# Designing an antibody Fv against major sperm protein

A methionine on a strand of major sperm protein from Strongyloidea marks the site examined here. Near it lie an isoleucine and a lysine in a loop, and a neighboring stretch of proline, two glutamates and valine.

Target sequence: MEYVMRTARSSRGISRDREPGCTCCCHLKSAVTISPRSAHFKKEGGLSTHNIMNISKIRLAIKITCSDNTLYRVTPVYAIVEPEEVIVLNIGRIEGEAKKDRLGILMIDYSGTGNAKEAFKRTDLRPVTINIPLIVKEN

Starting antibody Fv: VH: QVQLVQSGAEVKKPGSSVKVSCKASGGTLSNSFVSWVRQAPGQGLEWMGRIFVDAGVKNYAQKFQGRVTITADKSTSTAYMELSSLRSEDTAVYYCARKVLKTANTPHRGHYWGQGTLVTVSS VL: DIQMTQSPSSVSASVGDRVTITCRASQGIGKYLAWYQQTPGKAPKLLIYAASTLKSGVPSRFSGSGSGTDFTLTISSLQPEDFATYYCQQDYEDSYTFGPGTKVDIK

The structures and the effects on binding were all computed, and none was tested by experiment. Antibody residues are labeled HC (heavy chain) or LC (light chain), and unlabeled residues belong to the target. Numbering is sequential along each chain rather than by an antibody convention.

In the starting model, HC Phe33, Phe52, Asp54, Ala55 and Val57 covered a patch formed by Thr33, Met53 and Ile55. The HC CDR3 loop lay along Pro83 to Val86, where HC Lys99, Lys102 and Arg109 formed salt bridges with the glutamates. The light chain met Lys57.

1. HC K102Y was predicted to weaken binding relative to the starting design. In CDR3, HC Lys102 had packed against Glu85 and formed a salt bridge with it, while its backbone hydrogen-bonded to that of Val86. The tyrosine variant gave no reliable pose, so its contacts could not be read. A flexible, positive side chain probably suited this acidic stretch better than a neutral ring. The starting design was kept.

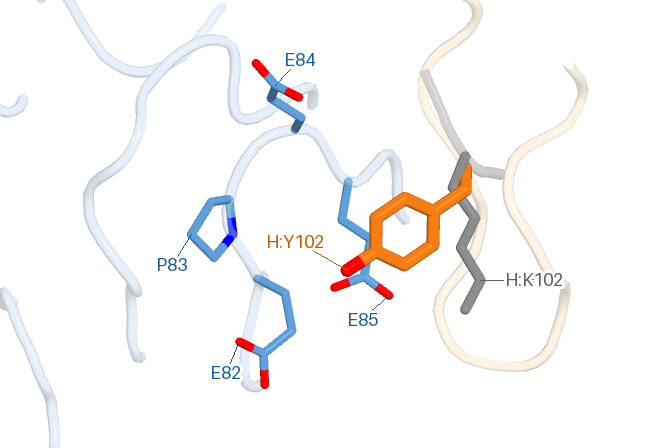
HC K102Y is shown near Glu82, Pro83, Glu84 and Glu85, with the old side chain in gray, the new one in orange and target residues in blue. Throughout, dashed lines are the polar contacts of just the one model drawn; only those that persist from model to model count as bonds in the text.

2. With LC Y32W, predicted affinity increased greatly. The CDR1 tyrosine had rested against Lys57 alone, whereas tryptophan reached both Lys57 and Pro83. The pose shifted, and LC Asp91 gained a salt bridge with Lys57, although it also came close to the like charge of Glu84. The larger indole ring plausibly offered enough flat surface for the lysine's hydrocarbon chain and the proline ring together. This variant became the best design so far.

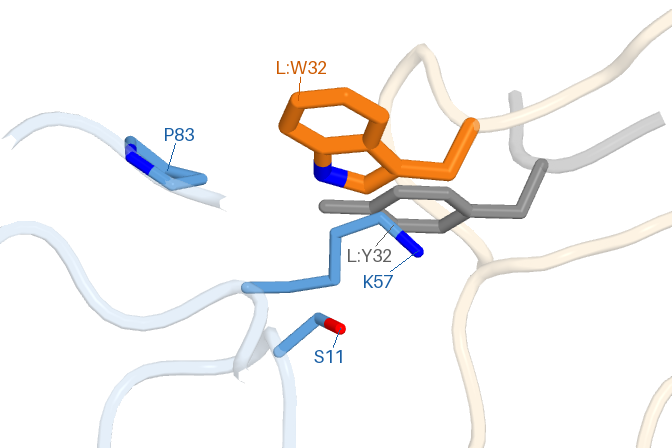
LC Y32W is shown with Ser11, Lys57 and Pro83.

3. LC W32Q was predicted to weaken binding severely. The ring that had spanned Lys57 and Pro83 gave way to a smaller, polar amide, and no dependable pose was obtained. The result supported the inference that this position needed a broad packing surface. Tryptophan stayed.

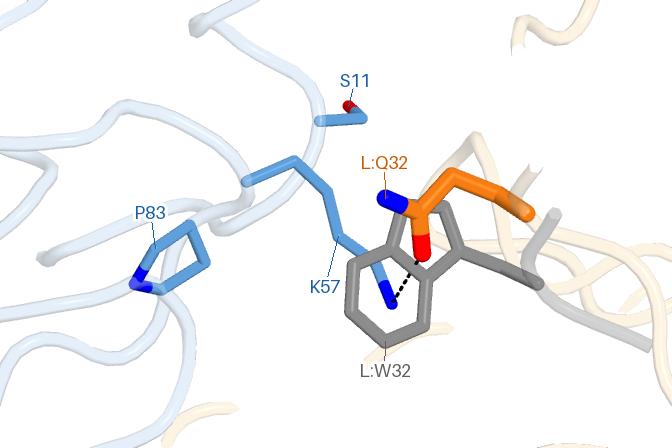
LC W32Q is shown with Ser11, Lys57 and Pro83.

4. LC Y92L left predicted affinity essentially unchanged. In the best design so far, this CDR3 tyrosine had packed against Ser11 and hydrogen-bonded to the backbone of Ser11 and Arg12. Leucine lost those contacts and only grazed Lys57, while LC Asp91 no longer sat close to Glu84. Either the tyrosine's contacts contributed little, or relief of the charge repulsion offset their loss. The change was not adopted at this step.

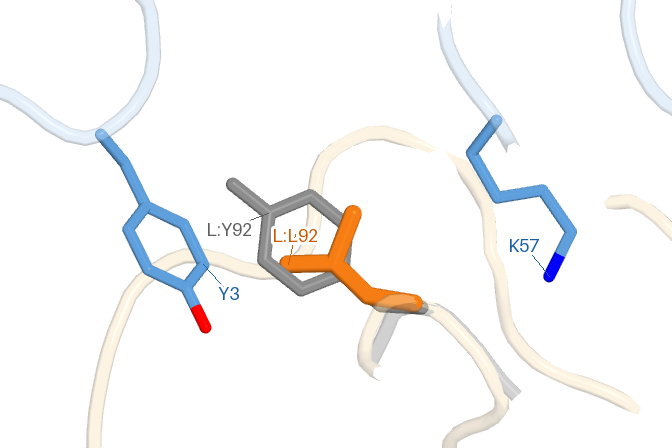
LC Y92L is shown with Tyr3 and Lys57, the old binder being overlaid on the new pose.

5. HC A104P with LC I29V/G30D/Y92L was predicted to strengthen binding. HC Pro104 packed against Val88, where alanine had made no lasting contact, and proline may also have stiffened the CDR3 loop. LC positions 29 and 30 had no stable target contact before or after. LC Leu92 again gave up the contacts with Ser11 and Arg12, and the Glu84 repulsion with LC Asp91 again disappeared. Since LC Y92L alone had been neutral, the gain presumably involved the other changes, though none could be singled out. All four were carried forward.

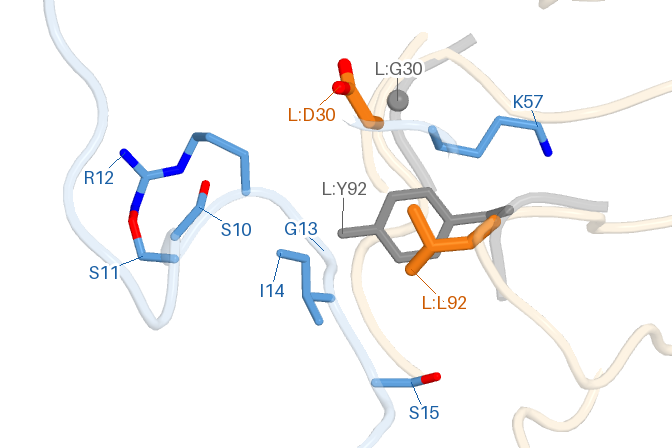
LC Y92L and G30D are shown with Ser10 through Ser15 and Lys57.

6. Predicted affinity increased with HC S30N/N31L/V57I. In CDR1, HC Asn31 had only brushed Asn51, Met53 and Val86, whereas leucine packed against Met53, a good nonpolar match for methionine. HC Ile57 lightly touched Thr33 and Ile55, where the valine had by then lost steady contact, and HC position 30 made no stable contact in either form. As the pose shifted, HC Lys99 gained packing against Glu84, while HC Arg109 lost its packing there and HC Pro104 left Val88. Better coverage of Met53 was a plausible explanation, but it was not tested separately. The three changes joined the best design so far.

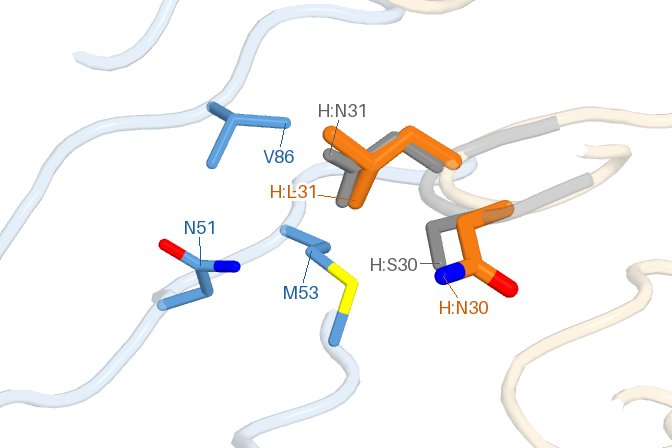
HC N31L and S30N are shown with Asn51, Met53 and Val86.

7. HC L101V with LC D94Y/Y96A lowered predicted affinity sharply. In CDR3, HC Leu101 had packed against Glu84 and Val86. Valine kept both and added Glu85, but the pose moved, and HC Phe33 packed on Glu84 in place of HC Lys99. LC Tyr94 made a new, faint contact with His27, and LC Ala96 lost the tyrosine's light touch on Glu84. Disturbed packing around that glutamate may have mattered, although the contacts did not clearly account for so large a loss. The variant was discarded.

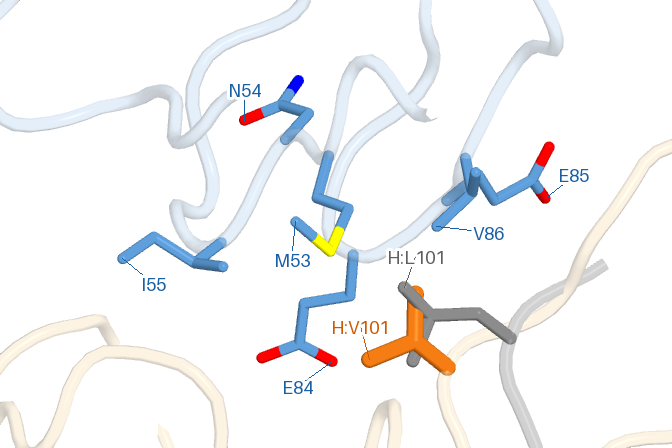
HC L101V is shown with Met53, Asn54, Ile55, Glu84, Glu85 and Val86.

8. HC A55S/K99N/P104Y with LC W32D was predicted to weaken binding greatly. LC Asp32 lost Pro83 and scarcely reached Lys57, despite its complementary charge. HC Asn99 replaced the lysine's packing and salt bridge at Glu84 with a hydrogen bond, and HC Arg109 formed a bridge there in the shifted pose. HC Ser55 touched Thr33 more lightly than alanine had, while HC Tyr104, like proline, only grazed Val86. Removing the tryptophan was a likely contributor, given variant 3. None of the changes was retained.

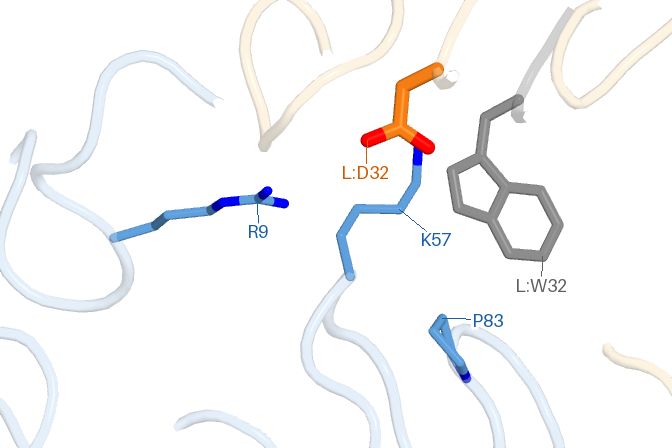
LC W32D is shown with Arg9, Lys57 and Pro83.

9. For HC F52Y/A55V/L101Y with LC D94E, predicted affinity fell steeply. HC Tyr101 kept the leucine's contacts and extended to Met53 and Ile55. However, the pose shifted, HC Phe33 lost Ile55, and HC Tyr52 held Ile55 without the phenylalanine's contact with Met53. HC Val55 still packed on Thr33, and LC Glu94 just reached Ser10. The ring at HC position 101 may have crowded the residues already covering the nonpolar patch. The best design so far stood.

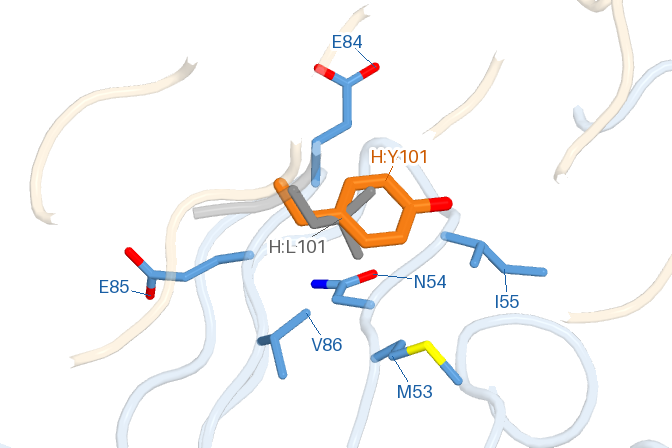
HC L101Y is shown with Met53 through Ile55 and Glu84 through Val86.

10. A large decrease in predicted affinity followed HC L101F/P104K with LC W32Y. HC Phe101 spread across Met53 to Ile55 and Glu84 to Val86, and the pose shifted. At Glu84, HC Lys99 lost its packing, HC Phe33 moved in and HC Arg109 gained a salt bridge. HC Lys104 lost the proline's slight contact with Val86. LC Tyr32 packed on Lys57 and hydrogen-bonded to its backbone but missed Pro83. Because this reversed the favorable change of variant 2, the loss could not be assigned to the phenylalanine. The variant was set aside.

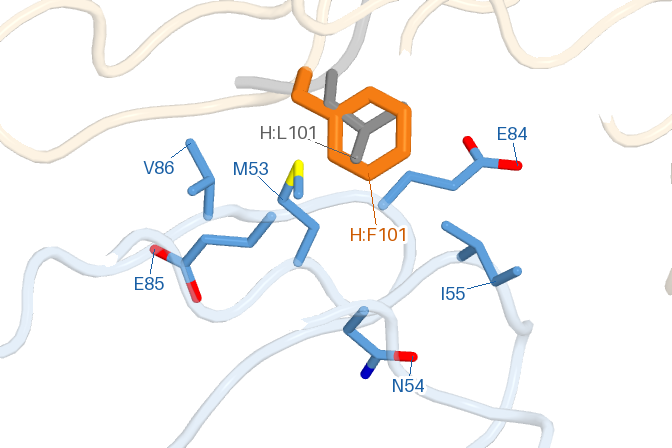
HC L101F is shown with Met53 through Ile55 and Glu84 through Val86.

11. HC F33Y/L101I with LC D94E/S95N was predicted to bind much more weakly. HC Ile101 packed on Glu85 instead of Glu84 and Val86, and HC Tyr33 only skimmed Ile55 and Glu84, where phenylalanine had packed on Ile55. HC Asp54 lost Met53 and HC Lys99 lost its Glu84 packing, although HC Lys102 regained a salt bridge with Glu85. LC Glu94 brushed Ser10, Arg12 and Gly13, and LC position 95 still made no stable contact. Looser packing across the center probably outweighed the added charge pair. No change was carried forward.

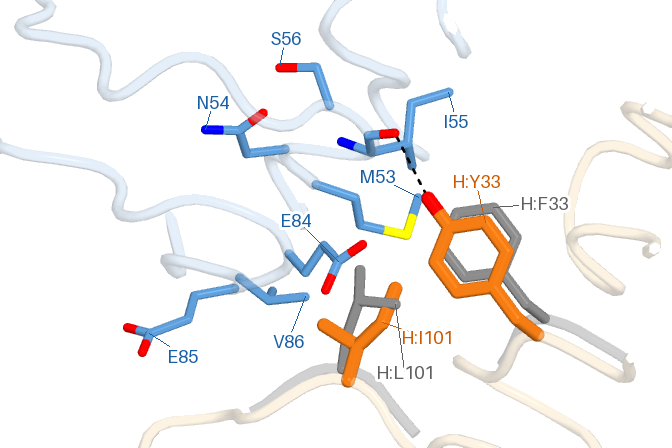
HC L101I and F33Y are shown with Met53 through Ser56 and Glu84 through Val86.

12. Predicted affinity dropped substantially with HC L31R/F33Y/R50H and LC L92E. HC Arg31 kept Met53 and added Val86, but brought a charge to these nonpolar residues. HC Tyr33 traded packing on Ile55 for a hydrogen bond to its backbone. HC position 50 still lacked a stable contact, and LC Glu92 touched Lys57 as faintly as leucine had. Elsewhere, HC Lys99 lost its packing on Glu84, and LC Asp91 again approached that like charge. Greater polarity over the nonpolar patch was one possible cause. The variant was not kept.

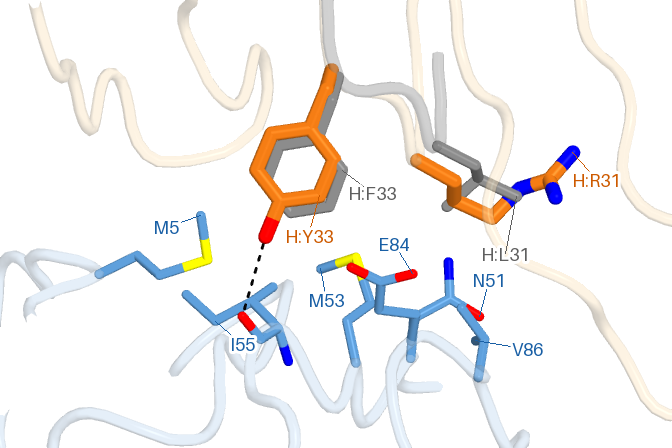
HC L31R and F33Y are shown with Met5, Asn51, Met53, Ile55, Glu84 and Val86.

13. HC A55S/L101K with LC E93T was predicted to weaken binding markedly. HC Ala55 had packed on Thr33 and HC Leu101 on Glu84 and Val86, while LC Glu93 had lightly touched Ser10 and His27. The variant could not be placed with confidence, so the cause remained uncertain. Although lysine complemented the nearby glutamates in charge, it may have been a poor substitute for leucine against Val86. The best design so far was unchanged.

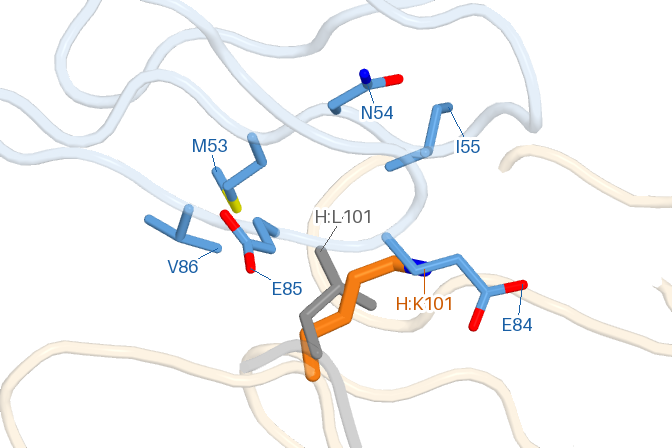
HC L101K is shown with Met53 through Ile55 and Glu84 through Val86.

14. HC L31S/R50G/F52E/P104L caused a large fall in predicted affinity. It removed HC Leu31 from Met53 and HC Phe52 from Met53 and Ile55, substituting a small polar residue and a charged one. HC Arg50 had made no lasting target contact, and HC Pro104 had only grazed Val86. No trustworthy pose emerged, but stripping the nonpolar cover from the methionine was a reasonable explanation. These changes were dropped.

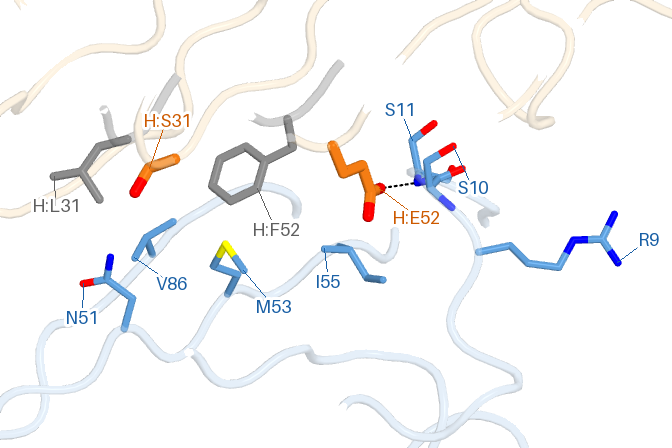
HC F52E and L31S are shown with Arg9, Ser10, Ser11, Asn51, Met53, Ile55 and Val86.

15. HC F52T/K99N/L101H was predicted to weaken binding considerably. HC Thr52 kept Ile55 but lost Met53. HC Asn99 made no stable contact, giving up the lysine's packing and salt bridge at Glu84 along with its unfavorable proximity to Lys57. HC His101 preserved the leucine's packing and added a hydrogen bond to the Glu84 backbone. In the shifted pose, HC Phe33 lost Ile55 and HC Lys102 lost its backbone bond to Glu84. New salt bridges from HC Lys102 to Glu85 and HC Arg109 to Glu84, and packing of HC Leu31 on Asn51, apparently did not compensate. The variant was not adopted.

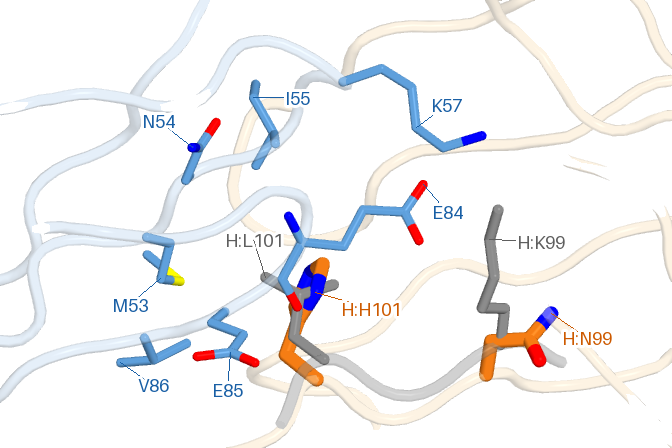
HC L101H and K99N are shown with Met53, Asn54, Ile55, Lys57, Glu84, Glu85 and Val86.

16. HC T106D made no appreciable difference to predicted affinity. Neither threonine nor aspartate at this CDR3 position held a steady contact with the target, which probably explained why the added charge was tolerated. Threonine was retained.

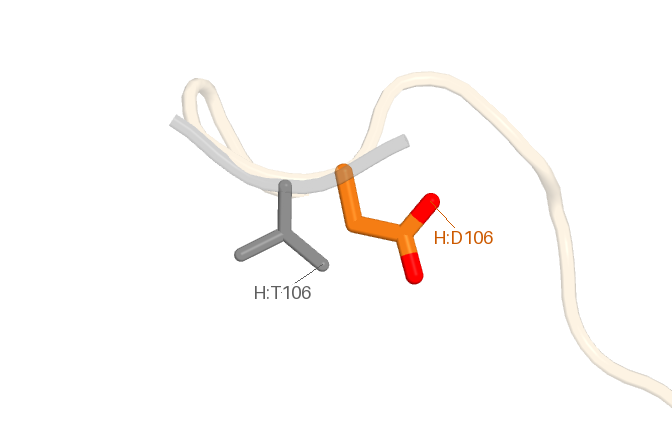
HC T106D is shown with no target residue close enough to be drawn.

The best design overall was variant 6, which carried HC S30N/N31L/V57I/A104P and LC I29V/G30D/Y32W/Y92L. Its interface was modeled with confidence, and it was predicted to bind far more strongly than the starting design.

Final sequence: VH: QVQLVQSGAEVKKPGSSVKVSCKASGGTLNLSFVSWVRQAPGQGLEWMGRIFVDAGIKNYAQKFQGRVTITADKSTSTAYMELSSLRSEDTAVYYCARKVLKTPNTPHRGHYWGQGTLVTVSS VL: DIQMTQSPSSVSASVGDRVTITCRASQGVDKWLAWYQQTPGKAPKLLIYAASTLKSGVPSRFSGSGSGTDFTLTISSLQPEDFATYYCQQDLEDSYTFGPGTKVDIK

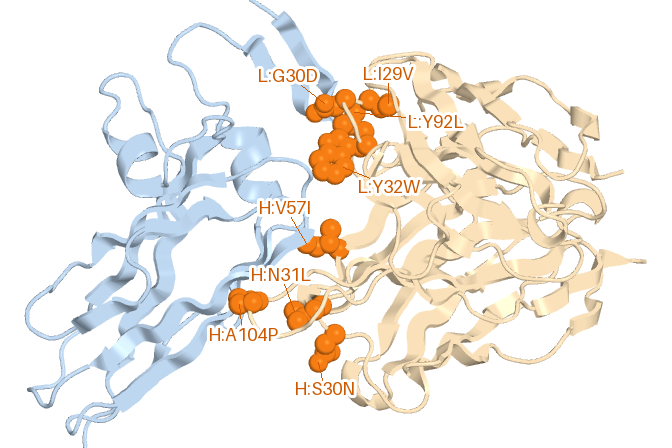
The whole final complex is shown with the target in pale blue, the antibody in pale orange and side chains that differ from the start as orange spheres.

The predictions favored a binder that covered three parts of this target. At Lys57 and Pro83, they favored a broad aromatic ring, LC Trp32, with LC Asp91 supplying a salt bridge and a backbone hydrogen bond to the lysine. This was the clearest preference, since tryptophan was compared directly with tyrosine and glutamine. Over Met53 and Ile55, they favored nonpolar side chains, namely HC Leu31, Phe33 and Phe52, with HC Asp54 also packing on Met53 and the small HC Ala55 against Thr33. Along Glu84 to Val86, they favored HC Lys99 paired with Glu84, HC Lys102 lying on Glu85 and bonded backbone to backbone with Glu84 and Val86, and HC Leu101 and Thr103 packed against Val86.

The predictions disfavored small polar residues at LC position 32 and tyrosine at HC position 102. Variants that replaced HC Leu101 or Lys99, or made the cover over Met53 and Ile55 more polar, also had much lower predicted affinity, though each carried several changes and no single one could be blamed. Extra contacts or salt bridges did not rescue those variants, so the predictions favored keeping the central packing intact over adding interactions at its expense.